The starting design was an antibody Fv set against an XRE family transcriptional regulator, possibly a single domain of it. All complexes described here were modeled, and all binding outcomes were predicted from those models rather than measured.

Target sequence: MDKDLAHRNILSRFYQALDDLIAKKIIRGVNTYCRLYGIDRRNLTKQREDLSRSIFDVSWLVPLVSVYNISATWLLTGTGEMYT

Starting design: VH: QVQLVQSGAEVKKPGSSVKVSCKASGGFYVNSVIGWVRQAPGQGLEWVGSVLSKDGEANYARKFQGRVTITADKSSNIAYMELTSLRFEDTAVYYCARAYVYIDLDTLEILGMAMAVWGQGTTVTVSS VL: QSALTQPPSASGSPGQSVTISCTGTYNDIGKDNYVSWYQQHAGKVPKLMIFEDEPDSSGVPDRFSGSKSGNTASLTVSGLQAEDEADYYCSSYIASEKLLVFGGGTKLTVL

Modelled complex:
Amino acid sequence: MDKDLAHRNILSRFYQALDDLIAKKIIRGVNTYCRLYGIDRRNLTKQREDLSRSIFDVSWLVPLVSVYNISATWLLTGTGEMYT
Amino acid sequence: QVQLVQSGAEVKKPGSSVKVSCKASGGFYVNSVIGWVRQAPGQGLEWVGSVLSKDGEANYARKFQGRVTITADKSSNIAYMELTSLRFEDTAVYYCARAYVYIDLDTLEILGMAMAVWGQGTTVTVSS
Amino acid sequence: QSALTQPPSASGSPGQSVTISCTGTYNDIGKDNYVSWYQQHAGKVPKLMIFEDEPDSSGVPDRFSGSKSGNTASLTVSGLQAEDEADYYCSSYIASEKLLVFGGGTKLTVL
Repeated sequence: MDKDLAHRNILSRFYQALDDLIAKKIIRGVNTYCRLYGIDRRNLTKQREDLSRSIFDVSWLVPLVSVYNISATWLLTGTGEMYT
Repeated sequence: QVQLVQSGAEVKKPGSSVKVSCKASGGFYVNSVIGWVRQAPGQGLEWVGSVLSKDGEANYARKFQGRVTITADKSSNIAYMELTSLRFEDTAVYYCARAYVYIDLDTLEILGMAMAVWGQGTTVTVSS
Repeated sequence: QSALTQPPSASGSPGQSVTISCTGTYNDIGKDNYVSWYQQHAGKVPKLMIFEDEPDSSGVPDRFSGSKSGNTASLTVSGLQAEDEADYYCSSYIASEKLLVFGGGTKLTVL
């Protein structure tokens, strides 16, 4: 497994899902997500600007799966549908 | 692009029932809350109740308890509000709306909600 | 029970600021409740203007702002414009009861 590619692809899907939630008006914005779930907004922005960075915390994925019904399988592997 | 499209106007007699539909063109999401808000002529907004699409849990304003049933059909992406034993004062425009829902990660309880996307409204007129 | 109290009307001249109050109880507003504000032009559907979160983007002009102190929430419209003439409703979510409540509405007139 290419670890760097897997890392970047998982993060790419994280930001894709976050953007889709905002576009669908499920959440109001990135600040809402960060505030509700204890994520440093500046770190989330920095990680988005360079997906190869290691600022990411795996816990950032949890609200997408637990609250917003994003598929964990899709997030980790890219297979299947974005939403369960 | 999320849209809510409601069923057409209704004219009903006192003592009858009305069932208004609300279709979400982009579909429902898990933890979607569909609320119903009414507005009598010349009056303000009044919350009727809501339903959580995930499990069908509905919550109703106290004044409607026992007369209203709010449901969501995930397979069709349609929510319904049924109001029974209609009275003249039930004459109003009935709006459905989908909420922004802020959920506590640990308890999974709703912390806050606001009606973000509104249907066009359905006029229900109760007259003899 | 549960209706929030708003003044029936408010007015201001173009360019001025107007503040609309929304008063409830501790359980309705004062207890970390999320408060929202809606604008409704005559004959139109309501539009969500303010939700107490810090919004990233909502398409609502910066001259609309919300605040809360004690049991009172406030909507301030600065730089008043003719198109701001509308009805304004506050709303609060009462999480312990799983209920949403609205205020009685305020008719804002631009003089």

Numbering runs sequentially along each chain, and binder residues are marked VH or VL. CDR-H3 formed the center of the interface: VH Y100 lay along the target loop from K25 to R28, VH R98 hydrogen-bonded to the backbone of target K24 and K25, and VH Y102, I103 and L105 rested on neighboring helices. CDR-H1 reached target I26, V67 and N69, while VL F51 covered target R28 and VL D53 paired with target R35.

Each mutant was compared with the parent sequence, meaning the best design up to that point. Substitutions were carried forward only when the mutant improved on it.

## Mutant 1

With VH I103G, L105I and L111S, the Fv was predicted to bind worse. VH I103 had lain against target V67, and VH L105 against target Y37 and P63, while VH L111 had no steady partner. The mutant could not be placed reliably. Glycine removes a nonpolar side chain and loosens the backbone, which may have unsettled CDR-H3.

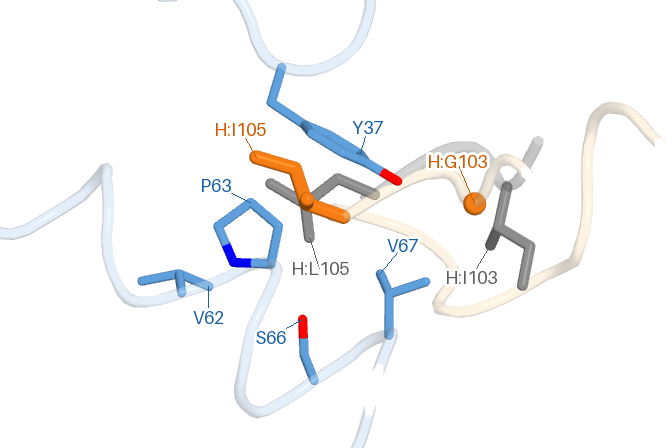
VH L105I and I103G beside target Y37, P63 and V67, with old side chains gray, new ones orange and target residues blue. Each close-up shows one of several predicted models, with close polar atoms joined by dashes; a bond that most other predictions lack is treated as absent in the text.

## Mutant 2

VH Y29F and I103V with VL Y34Q were expected to hurt binding greatly. In the parent sequence, VH Y29 leaned on target I26 and VL Y34 only grazed target L36. Valine may have covered target V67 less fully than isoleucine, but with the new pose uncertain, the contacts did not explain so large a loss.

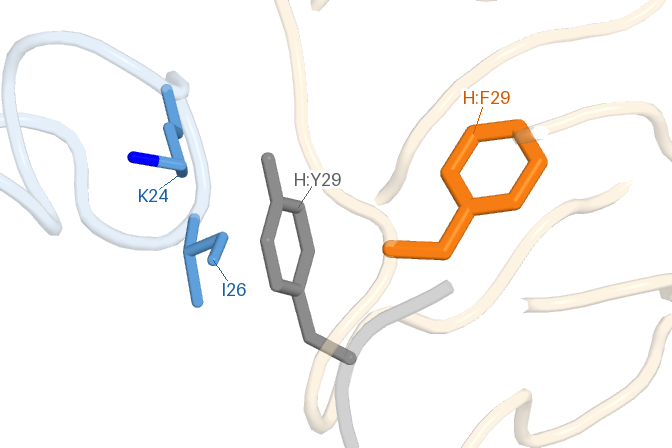
VH Y29F near target K24 and I26.

## Mutant 3

The mutant carrying VH Y102K, L105V and L108I was predicted to bind far worse. VH Y102 had rested on target T32 and L36, and lysine there may have been repelled by nearby target R28 and R35. The other substitutions reshaped side chains facing target Y37, P63, S66 and V67. No dependable pose emerged.

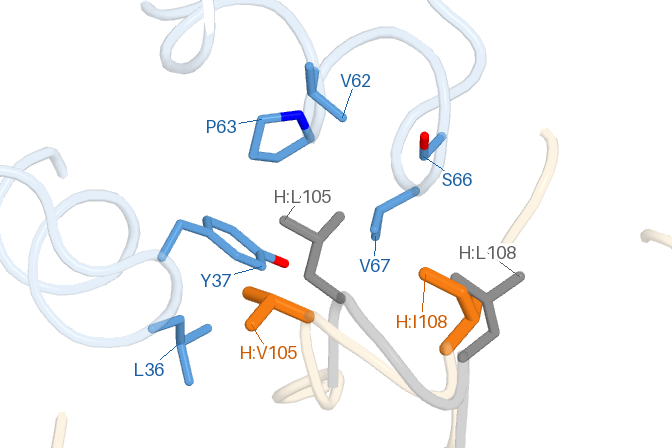
VH L105V and L108I, overlaid on the parent pose near target Y37, P63, S66 and V67.

## Mutant 4

Combining VH Y29S, N31S, R98Y and L108P was expected to hurt severely. VH N31 had hydrogen-bonded to the backbone of target V67, and VH R98 to that of target K24 and K25. Tyrosine cannot reproduce arginine's array of donors, a plausible cost, although the model was too uncertain to show new contacts.

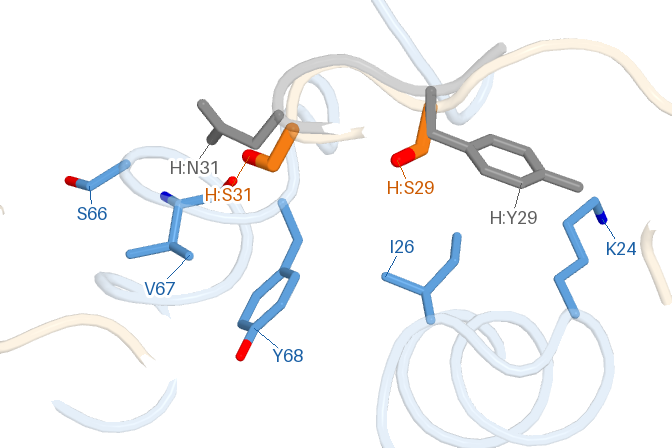
VH Y29S and N31S, superimposed on the parent pose beside target K24, I26 and V67.

## Mutant 5

VH Y29W, Y102R and I103N gave an Fv predicted to bind much worse. Its placement was unresolved. Judged from the old pose, the substitutions put a larger ring beside target I26, a positive charge near target R28 and R35, and a polar amide against nonpolar target V67. Any of these could have contributed.

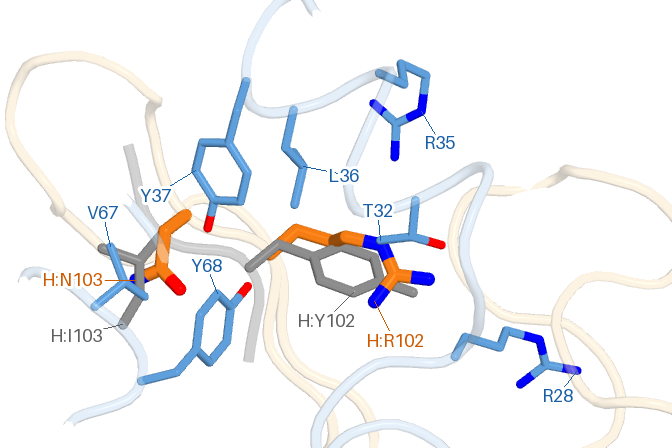
VH Y102R and I103N, laid onto the parent pose with target R28, R35, Y37 and V67.

## Mutant 6

VH Y102R together with VL F51R and D53N was expected to hurt binding badly. The substitutions removed the ring lying on target R28 and the charge paired with target R35, while adding two arginines. Repulsion from this basic patch was a reasonable inference, though no trustworthy pose supported it.

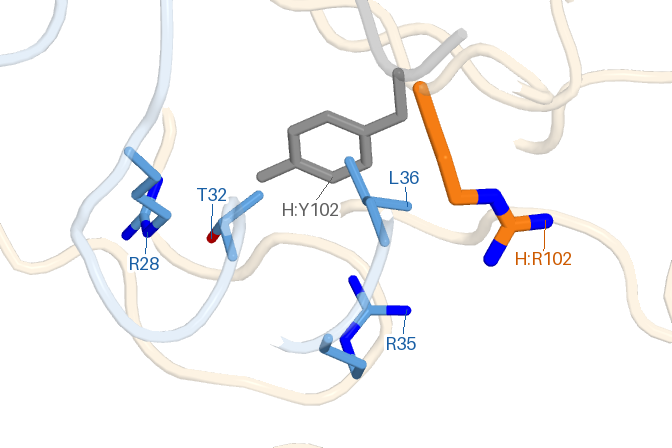
VH Y102R, overlaid on the parent pose among target R28, T32, R35 and L36.

## Mutant 7

An Fv with VH Y29F and Y102R plus VL E54S and A95R was predicted to bind far worse. Neither VL position had held a steady contact, and the mutant's own contacts could not be established. The binder had again become more positive, which probably suited the target's basic surface poorly.

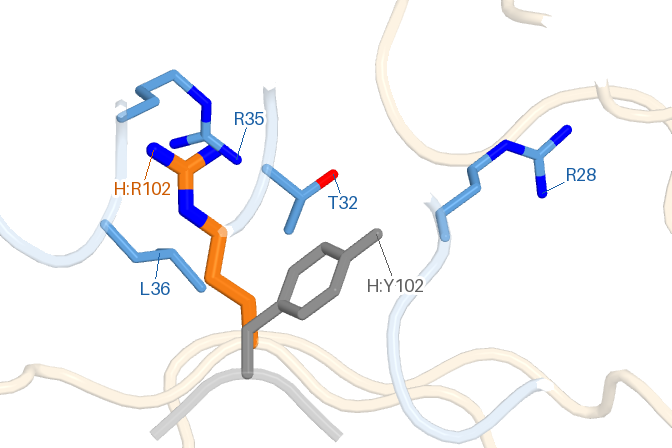
VH Y102R, placed in the parent pose near target R28, T32, R35 and L36.

## Mutant 8

With VH V30P, L105A and V117Q plus VL D53G, the Fv was predicted to bind better, and it became the parent sequence. VH A105 still touched target Y37 and P63, and its backbone gained a hydrogen bond to target S66, which VH L108 now also leaned on. The smaller side chain may have let the loop settle closer.

VH P30 kept the contact with target N69, and VL S57 gained a hydrogen bond to the backbone of target R28. Against these gains, VL G53 lost the bonds to target T32 and R35, VH Q117 only brushed target K25, and VH V2 left target K24. No single substitution could be credited.

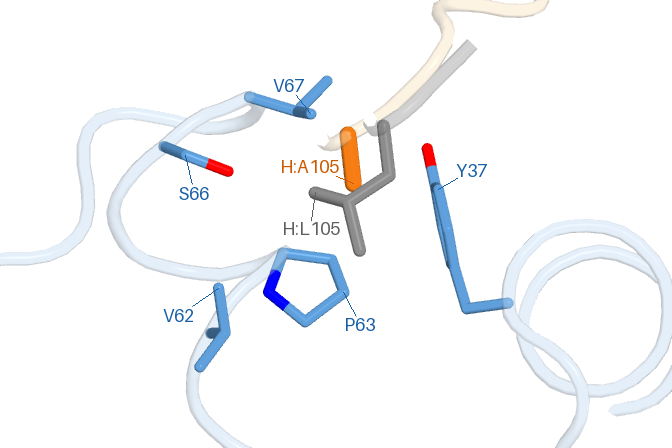
VH L105A beside target Y37, P63, S66 and V67.

## Mutant 9

VH L108Y with VL P55K and D56N was expected to hurt greatly. VH L108 had rested on target S66, while the VL P55 backbone hydrogen-bonded to target R28, which VL D56 grazed. The mutant had no reliable pose. Adding a lysine and removing an acid beside that arginine may have been unfavorable, as may the tyrosine's bulk.

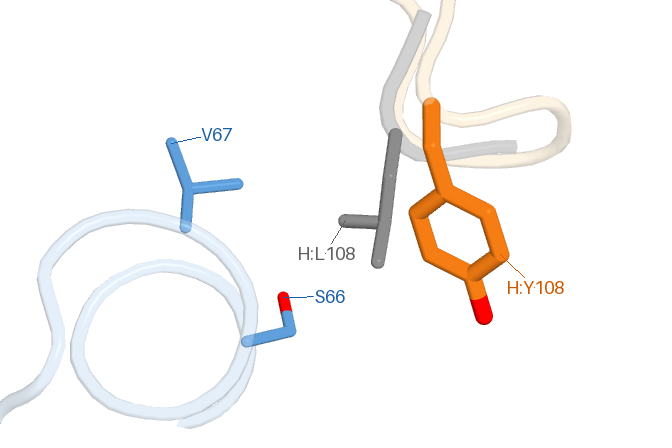
VH L108Y, superimposed on the parent pose next to target S66 and V67.

## Mutant 10

The combination of VH Y29L, P30R and Y100I was predicted to bind much worse. VH Y29 had touched target K24 and I26, VH P30 had met target N69, and VH Y100 had spanned target K25 to R28. Aliphatic side chains probably could not replace the broad aromatic faces, although the new arrangement remained uncertain.

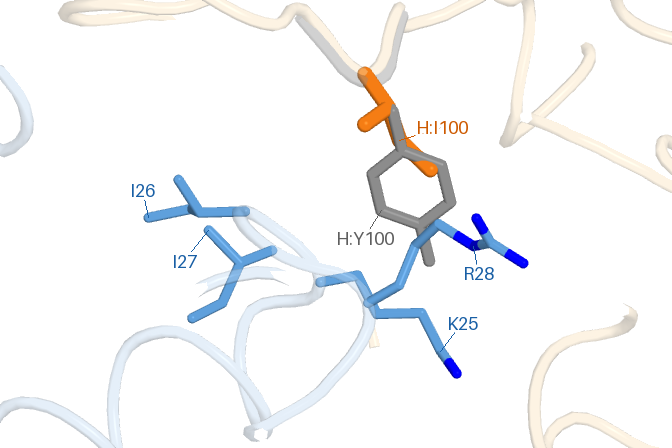
VH Y100I, laid onto the parent pose along target K25, I26, I27 and R28.

## Mutant 11

Introducing VH L108T with VL S57D and S58A was expected to hurt severely. Threonine offered less nonpolar surface to target S66, and aspartate lacked the hydroxyl with which VL S57 may have bonded to the backbone of target R28. VL S58 had no regular partner. Without a credible pose, these explanations stayed tentative.

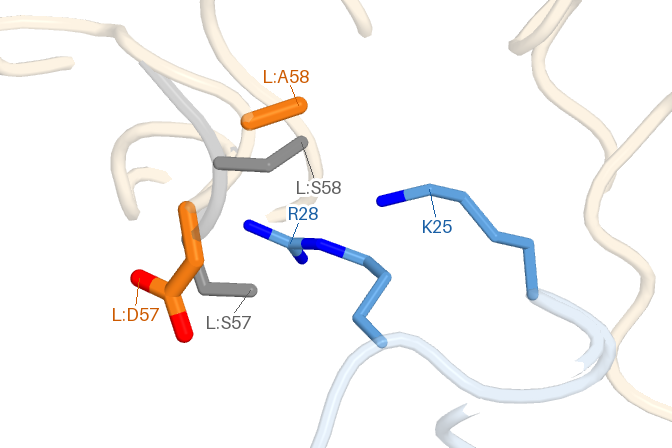
VL S57D and S58A, overlaid on the parent pose near target K25 and R28.

## Mutant 12

VH Y29R, I103V and A105L produced a mutant predicted to bind far worse. It could not be positioned with confidence. Restoring leucine may have disturbed the backbone hydrogen bond to target S66, while arginine brought a like charge toward target K24 and valine shortened the side chain on target V67.

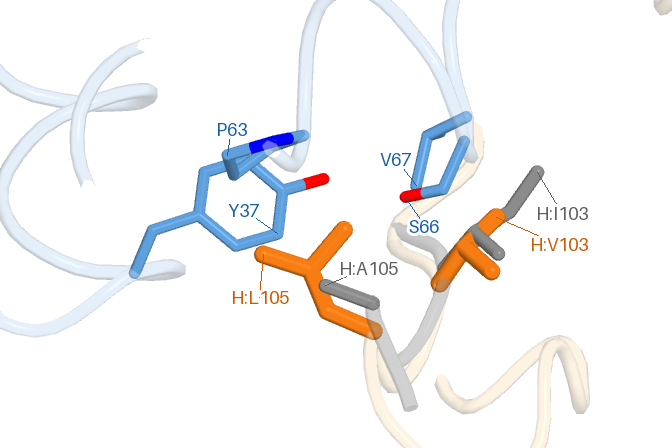
VH A105L and I103V, set in the parent pose with target Y37, P63, S66 and V67.

## Mutant 13

An Fv with VH S53L and Y102D plus VL S58D was predicted to bind far better, and it became the parent sequence. Where tyrosine had simply rested on target T32 and L36, VH D102 formed salt bridges with target R28 and R35 and still touched target L36. VL D58 paired with target K25 from a previously unengaged position.

VL Y34 also gained a hydrogen bond to target R35, though VH A105 lost its bond to target S66. VH L53 made no steady contact. Charge complementarity was the likeliest explanation, but the shares of the two aspartates could not be separated.

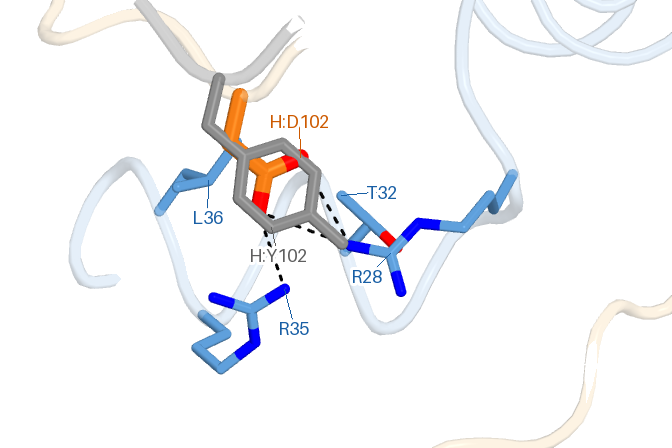
VH Y102D among target R28, T32, R35 and L36.

## Mutant 14

VH N31R and D102Y with VL N33D were expected to hurt binding greatly. The restored tyrosine lay on target T32 and L36, giving up both salt bridges. VH R31 kept the bond to the backbone of target V67, and VL D33 found no steady partner. Contacts around target R28 shifted, and VH A105 regained its bond to target S66. Although not an isolated reversal, the result supported the value of VH D102.

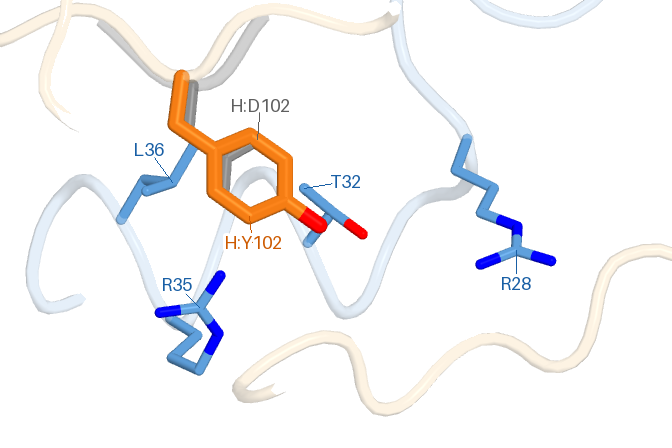
VH D102Y beside target R28, T32, R35 and L36.

## Mutant 15

With VH Y29F and A105M plus VL F51Y, the design was predicted to bind much worse. All three positions kept their partners, with VH F29 adding target K24 and VH M105 adding target V62. Elsewhere, however, salt bridges were lost between VH D102 and target R28 and between VL E54 and target R35. Added bulk may have shifted the Fv, trading charge pairs for less useful packing.

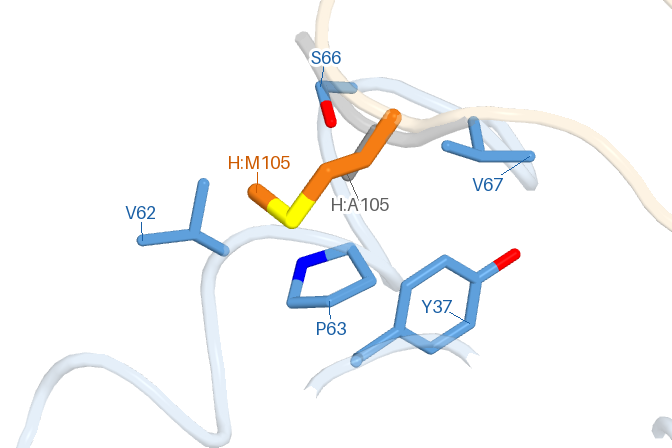
VH A105M near target Y37, V62, P63 and S66.

## Mutant 16

VH S32A and K54R with VL D28N were expected to help, and all three entered the parent sequence. None of these positions touched the target steadily before or after, and the only gain was VH L108 settling against target V67. An indirect effect on loop shape was possible, but the contacts left the improvement largely unexplained.

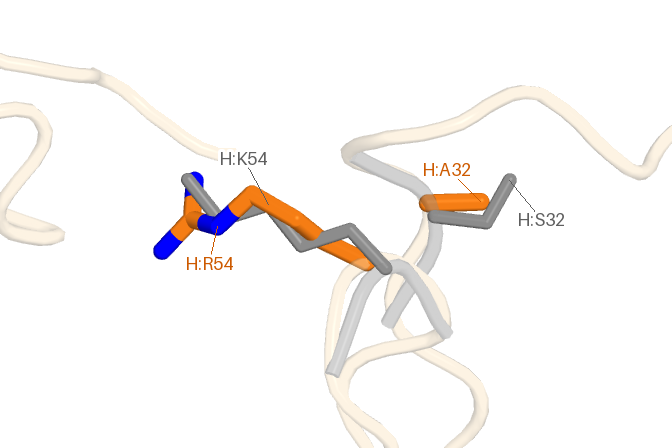
VH K54R and S32A, with no target residue close enough to be drawn.

## Mutant 17

The mutant carrying VH Y29W and L108K plus VL S57I was predicted to bind far worse. Its pose was indeterminate. Lysine put a charge where leucine had met target V67, and tryptophan may have been too large beside target I26. VL S57 had no steady contact left to lose.

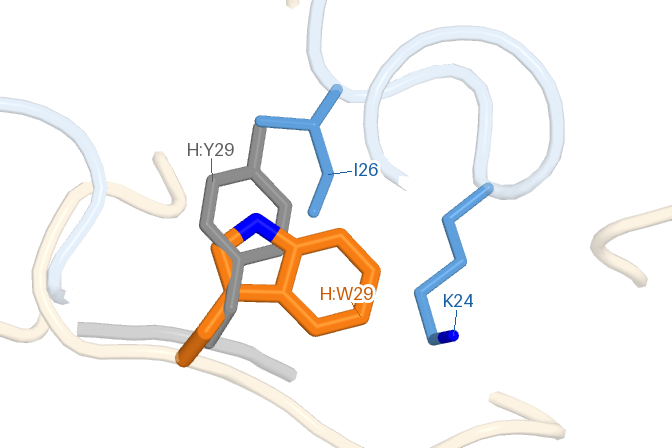
VH Y29W, superimposed on the parent pose beside target K24 and I26.

## Mutant 18

VH Y100P with VL E54M and S57N was expected to hurt severely. Proline removed the ring spanning target K25 to R28 and constrained the backbone. Methionine could replace neither the salt bridges from VL E54 to target R28 and R35 nor its hydrogen bond to target T32. Both losses probably mattered, though no reliable pose was found.

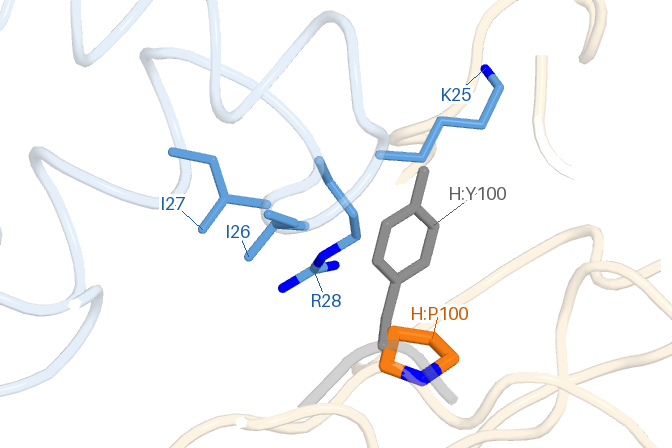
VH Y100P, overlaid on the parent pose along target K25, I26, I27 and R28.

## The design and its target

The best design was mutant 16, predicted to bind far better than the starting Fv, with a confidently modeled interface. It carried VH V30P, S32A, S53L, K54R, Y102D, L105A and V117Q, together with VL D28N, D53G and S58D.

Final design: VH: QVQLVQSGAEVKKPGSSVKVSCKASGGFYPNAVIGWVRQAPGQGLEWVGSVLLRDGEANYARKFQGRVTITADKSSNIAYMELTSLRFEDTAVYYCARAYVDIDADTLEILGMAMAQWGQGTTVTVSS VL: QSALTQPPSASGSPGQSVTISCTGTYNNIGKDNYVSWYQQHAGKVPKLMIFEGEPDSDGVPDRFSGSKSGNTASLTVSGLQAEDEADYYCSSYIASEKLLVFGGGTKLTVL

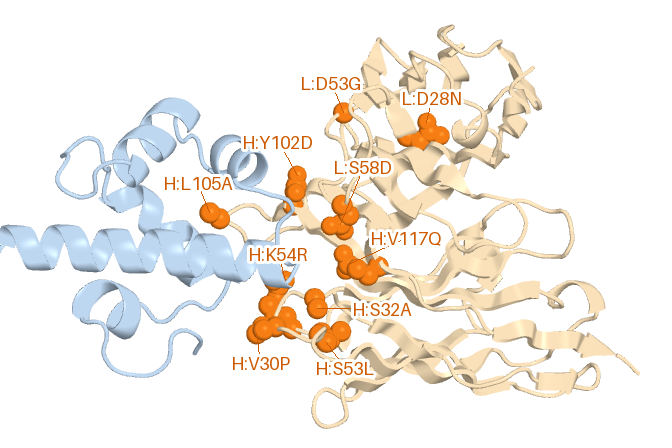
The whole final complex, with the target pale blue, the binder pale orange and side chains that differ from the start as orange spheres.

Because substitutions always came in groups, preferences at single positions remained inferences. Above all, the predictions favored well-placed acids facing the target's basic residues: VH D102 and VL E54 against target R28 and R35, and VL D58 against target K25. They also favored keeping aromatic rings at VH Y29, VH Y100 and VL F51 along the target loop from K25 to R28, with VH R98 and N31 supplying hydrogen bonds to the target backbone. On the patch around target Y37, P63 and V67, the preferred side chains were nonpolar, with VH I103 and L108 flanking a small VH A105.

The predictions disfavored combinations that put a positive charge at VH 102, replaced VH Y29, Y100, I103 or L108, or enlarged VH A105. Extra packing did not appear to be worth the loss of salt bridges to target R28 and R35.